Researcher: The target is a DUF732 domain-containing protein from Pseudonocardiaceae, or possibly one domain of it: MSTTTRRLLSACVLASTLFPLVGAPAMADTVTGVYHGSGYSDWGFAIHYARAQAGQRAAADGFAYEDCVETETVIRMFEAHVTWECTRET

The starting nanobody, numbered sequentially along its chain, is: QVQLQESGGGLVQPGGSLRLSCAASGSISSILSIGWYRQPPGKQREWVATIMSNGGTGYADSVKGRFAISRDNAKNTVYLQMNDLKPEDTAVYYCNALRSRGDSWGQGTQVTVSS

Predicted complex (target, then binder):
Amino acid sequence: MSTTTRRLLSACVLASTLFPLVGAPAMADTVTGVYHGSGYSDWGFAIHYARAQAGQRAAADGFAYEDCVETETVIRMFEAHVTWECTRET
Amino acid sequence: QVQLQESGGGLVQPGGSLRLSCAASGSISSILSIGWYRQPPGKQREWVATIMSNGGTGYADSVKGRFAISRDNAKNTVYLQMNDLKPEDTAVYYCNALRSRGDSWGQGTQVTVSS
């Protein structure tokens, strides 16, 4: 248990394979990207504009919206900036 | 350069439904997102929902699970399906098109939820 468990947990670097698995573990290549967006609004909507810009840039590289996580958000009175980190399998 | 025409507003009882439309024309290939905003009586305009060019959507907490934004690319039209309407949803609803170099607003459509 202890040694086998540790070996299996170390093999969890492979992220899915250990416990009575059906079939071989899948290895997937991933593509990542980092995208910045900026927005300006006199109405206080800059954050929504910044997110739209980051999303458009991510989409140009083939990322879906659900591939992305917002990792940085800066909101000021009339401007906003966001950073998205996106990951997908190829 | 982008013209927006909202429609579909009206009077509805609480618990009812409406579908708003935002038809876009002009330089529409440059649109990054279409959003819905609303201005309740005596209050500031507030964000409701956005659909992005990549298909992603976002919603204000007050409307999640009740409102759905969607797009018909063939008609260059964005819809806001509003279900389970409440009196606090009463507002003028505005469509907004964001481009890389600015935004455009429609003239608004009134939604009134009253018993």

Modeller: All structures here are computed, and every effect on binding comes from a calculation, not an experiment.

Researcher: What does L32Q do in the binder's CDR1?

Modeller: The modelled interface deteriorates. Binder Leu32 rests against target Gln56, whereas with glutamine the nanobody cannot be placed reliably. Although the neighbor is polar, a nonpolar side chain probably suits this spot better.

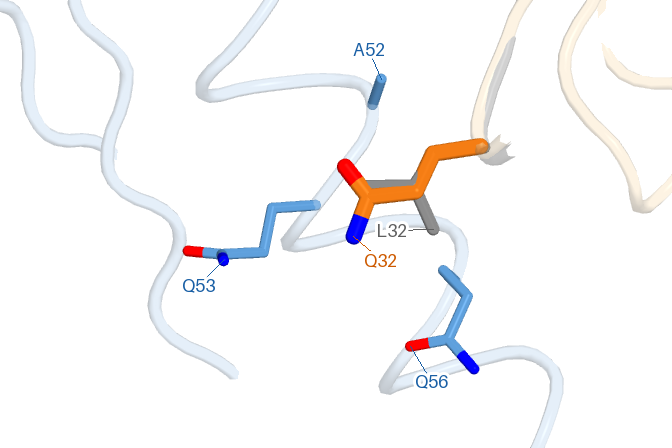
L32Q on the earlier pose near target Ala52, Gln53 and Gln56, with the old side chain gray, the new one orange and target residues blue. Only one of the repeated predictions is pictured each time, with dashes for its possible hydrogen bonds; the text goes by what most predictions agree on, which may be fewer bonds.

Researcher: And N54I, in CDR2?

Modeller: The modelled interface improves greatly, and this becomes the baseline. Binder Asn54 only grazes target Gly55, Ala59 and Tyr65. Isoleucine settles against them and reaches Ala64 too. Glycine and alanines leave a shallow, largely nonpolar surface, which a branched hydrocarbon plausibly covers better than an amide.

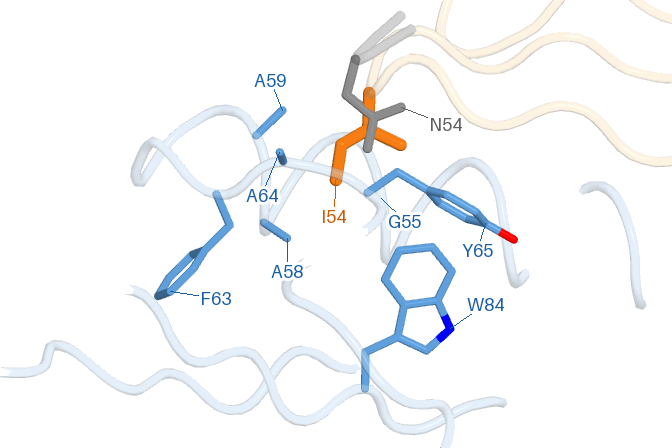
N54I with target Gly55, Ala59, Ala64, Tyr65 and their neighbors.

Researcher: What about I54L at the same position?

Modeller: It is predicted to be very damaging, so isoleucine stays. Its fit against target Gly55, Ala59, Ala64 and Tyr65 gives way to an uncertain binding mode. Leucine is about as hydrophobic but branches farther from the backbone, which suggests that shape matters here too.

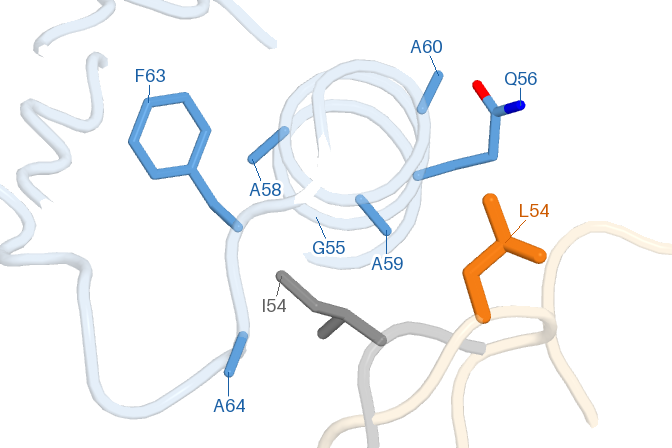
I54L with target Gly55, Gln56, Ala59, Ala64 and nearby residues.

Researcher: How does D103Y fare in CDR3?

Modeller: It is expected to hurt badly. Binder Asp103 lies against target Tyr49 and hydrogen-bonds to it, while the variant has no dependable placement. A carboxylate is a good acceptor for a tyrosine hydroxyl, and a bulky neutral ring is probably a poor substitute.

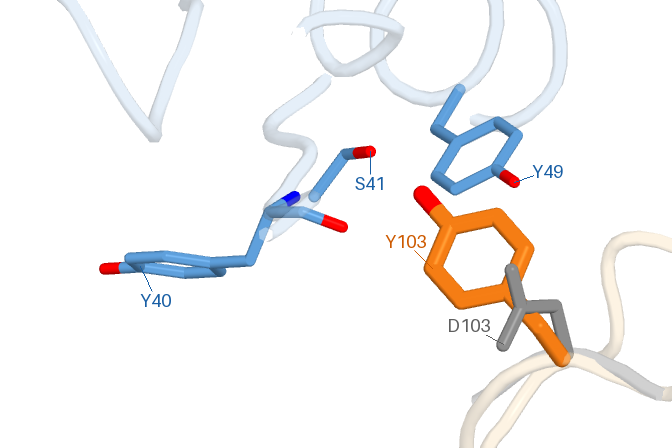
D103Y on the earlier pose, with target Tyr40, Ser41 and Tyr49.

Researcher: And L98F, in the same loop?

Modeller: That is computed to be strongly unfavorable. Binder Leu98 also leans on target Tyr49, and with phenylalanine the arrangement of the complex becomes unclear. Aromatic rings can stack, but this one may be too large or rigid for the space leucine fills.

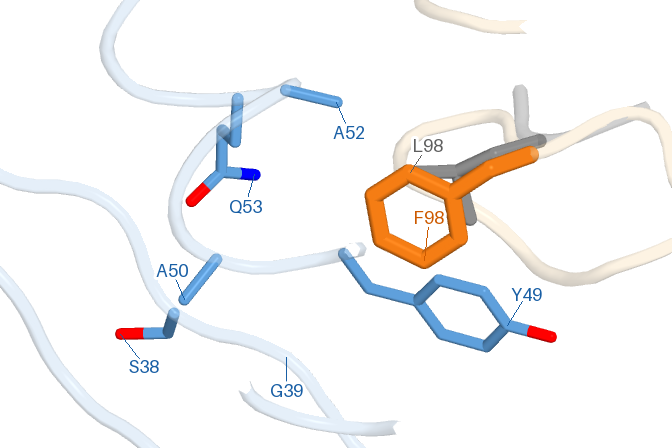
L98F on the earlier pose, with target Tyr49, Ala52, Gln53 and surrounding residues.

Researcher: What happens with S33T in CDR1?

Modeller: The modelled interface deteriorates sharply. Binder Ser33 just brushes target Ala52, yet adding a methyl group leaves the docking uncertain. So light a contact hardly explains this, though there may be little spare room.

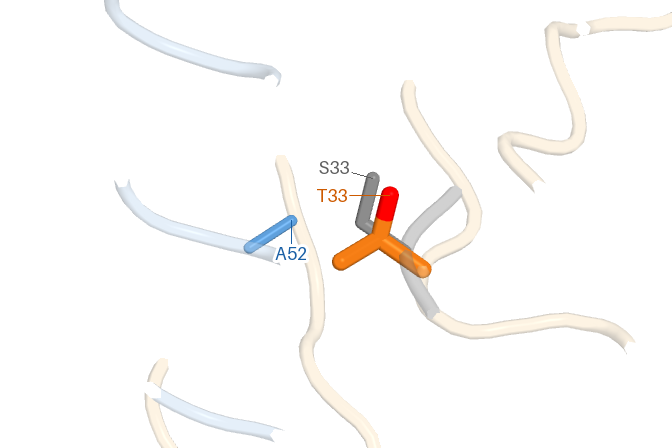
S33T beside target Ala52.

Researcher: What about R99Q in CDR3?

Modeller: It is predicted to be highly advantageous and joins Ile54 in the baseline. Neither arginine nor glutamine at binder position 99 keeps a consistent contact with the target, so contacts do not explain the gain. Removing a positive charge or changing the loop's preferred shape might contribute.

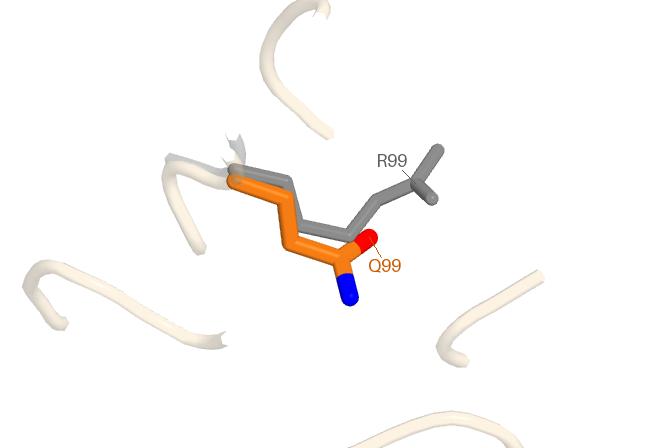
R99Q, with no target residue close enough to draw.

Researcher: And S100K next door?

Modeller: That swap is expected to hurt, so binder Ser100 stays. Neither side chain engages the target steadily, leaving the cause open. Positive charge may be unwelcome on this stretch of CDR3, which would also fit R99Q.

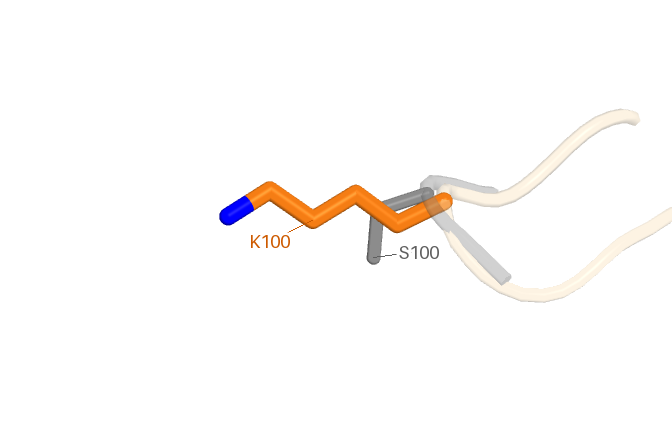
S100K, with no target residue near enough to show.

Researcher: Back in CDR1, how does L32F do?

Modeller: It is computed to be very unfavorable. In the current baseline, binder Leu32 nestles against target Ala52, Gln53 and Gln56, but the phenylalanine variant finds no trustworthy position. Together with L32Q, this suggests a need for both nonpolar character and moderate size.

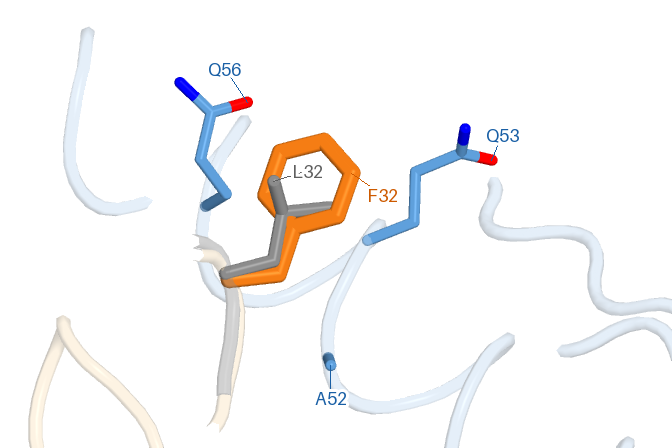
L32F on the earlier pose, facing target Ala52, Gln53 and Gln56.

Researcher: What does G55R do in the binder's CDR2?

Modeller: The swap is predicted to be severely damaging. Binder Gly55 skims target Tyr65, and with arginine there is no reliable complex to inspect. A long side chain could crowd the area beside binder Ile54, or the loop may need glycine's backbone freedom.

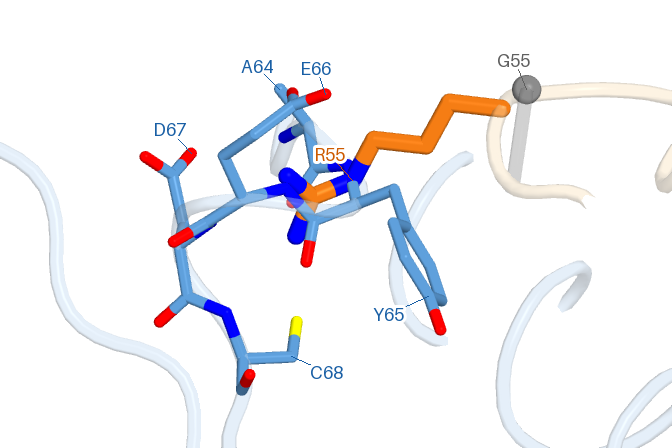
G55R on the earlier pose, with target Ala64, Tyr65, Glu66, Asp67 and Cys68.

Researcher: And D103E?

Modeller: The modelled interface improves, and the baseline now carries Ile54, Gln99 and Glu103. Like aspartate, glutamate touches target Tyr49 and hydrogen-bonds to it. The partner is unchanged, so the gain is not a new contact; the extra methylene may let the carboxylate approach at a better angle.

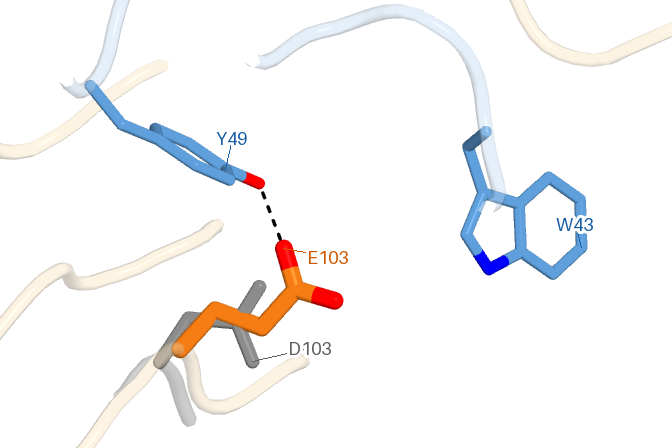
D103E with target Trp43 and Tyr49.

Researcher: What about N96W, at the base of CDR3?

Modeller: It is expected to hurt considerably. Binder Asn96 hydrogen-bonds to target Tyr49, whereas tryptophan lies against target Phe45 and His48. Binder Tyr37 and Leu98 also gain contact with His48, Tyr37 through a hydrogen bond as well. However, binder Leu32 loses target Gln53, binder Arg45 loses target Phe45, and binder Met52 loses target Ala52. The new contacts apparently cannot make up for the missing bond to Tyr49 and the disturbed packing.

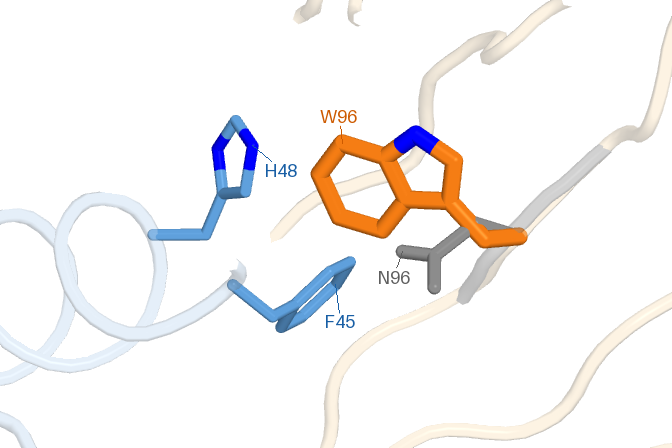
N96W with target Phe45 and His48, the old binder laid onto the new pose.

Researcher: How does E103R turn out?

Modeller: The modelled interface deteriorates greatly. Binder Glu103 touches and hydrogen-bonds to target Tyr49, while the arginine variant cannot be positioned with any certainty. Arginine reverses the charge and donates hydrogen bonds instead of accepting them. All the variants here point toward a preference for a carboxylate.

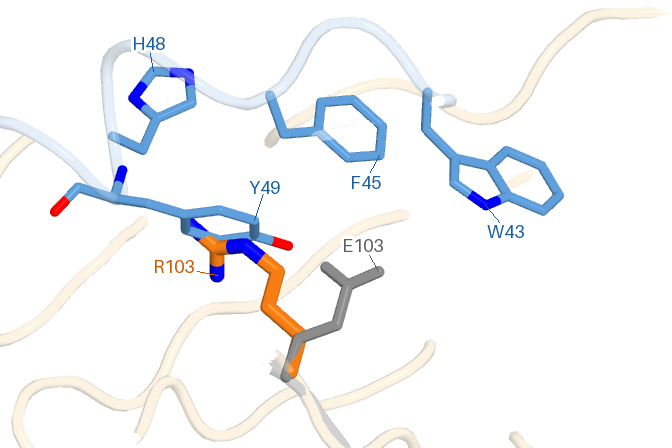
E103R on the earlier pose, with target Trp43, Phe45, His48 and Tyr49.

Researcher: What does S100K do now that the baseline has Glu103?

Modeller: This time it is computed to be strongly unfavorable. Again, neither serine nor lysine at binder position 100 has a lasting target contact. The effect is presumably indirect, and the contacts do not say why it is larger here.

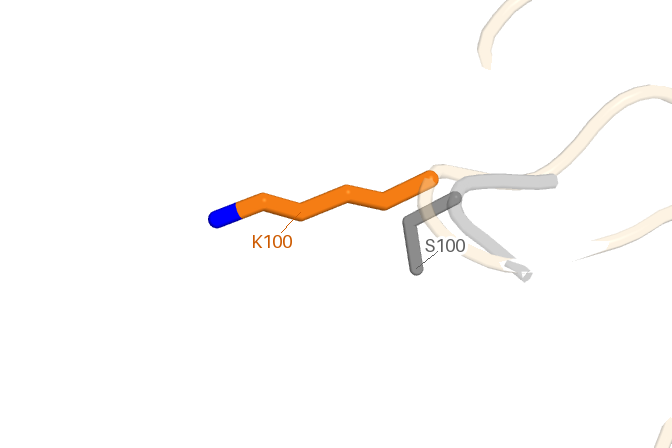
S100K in the Glu103 background, with no target residue close enough to draw.

Researcher: And N96K?

Modeller: It is predicted to be highly damaging. Binder Asn96 has its hydrogen bond to target Tyr49, but with lysine the binding mode is unresolved. Lysine and tryptophan are both larger and lack a side-chain acceptor, so a compact amide seems to fit this site better.

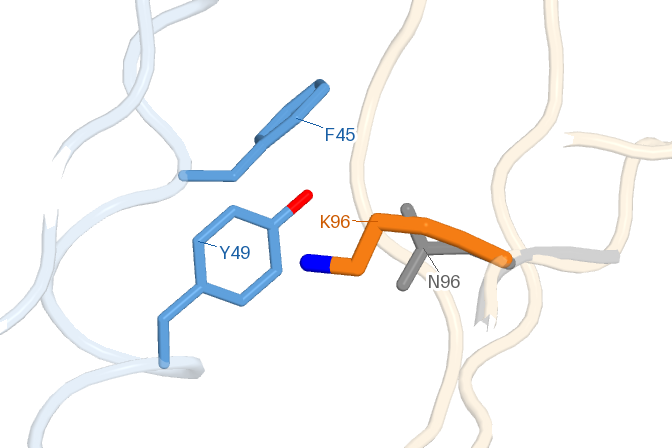
N96K on the earlier pose, with target Phe45 and Tyr49.

Researcher: What about S33Y in CDR1?

Modeller: That is expected to hurt a great deal, and the baseline stands. Tyrosine presses on target Ala52, which binder Ser33 scarcely reaches, and the nanobody shifts. Binder Glu103 gains contact with target Ser41 and hydrogen bonds to it and to the backbone of target Asp42. Meanwhile, binder Leu32 comes away from target Ala52, Gln53 and Gln56. As with threonine, extra bulk at position 33 seems hard to accommodate.

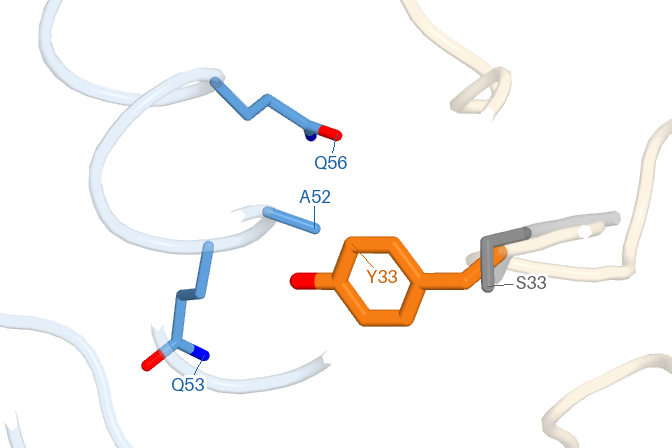
S33Y with target Ala52, Gln53 and Gln56, the old binder laid onto the new pose.

Researcher: Which design comes out best overall?

Modeller: The one carrying N54I/R99Q/D103E, whose modelled interface is confidently placed and much improved over the start. Its sequence is: QVQLQESGGGLVQPGGSLRLSCAASGSISSILSIGWYRQPPGKQREWVATIMSIGGTGYADSVKGRFAISRDNAKNTVYLQMNDLKPEDTAVYYCNALQSRGESWGQGTQVTVSS

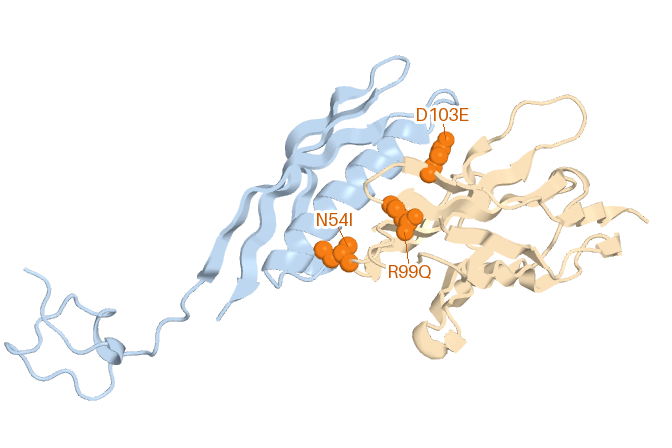
The whole final complex, target pale blue and binder pale orange, with the side chains changed by N54I/R99Q/D103E as orange spheres.

Researcher: So what does this target want from a binder?

Modeller: The predictions favor closely fitted nonpolar side chains along a mostly helical surface, with hydrogen bonds to target Tyr49. Around that tyrosine, they favor a compact amide at binder position 96, leucine at 98 and an acid at 103, preferably glutamate.

Binder Ile54 covers target Gly55, Ala59, Ala64, Tyr65 and Trp84, and binder Leu32 covers target Ala52, Gln53 and Gln56. Both sites appear selective for shape. Binder Met52 meets target Arg51, Ala52, Tyr65 and Trp84. The framework's Tyr37, Arg45, Trp47 and Trp105 gather around target Phe45, with Trp43 and His48 alongside. No variant changes Met52 or these framework residues, so their preferences remain open.

The predictions also favor keeping binder Ser33 and Gly55 small, with neutral Gln99 and Ser100 in CDR3. They argue against aromatic rings at binder positions 32, 33, 96, 98 and 103, and against positive charge at 55, 96, 99, 100 and 103.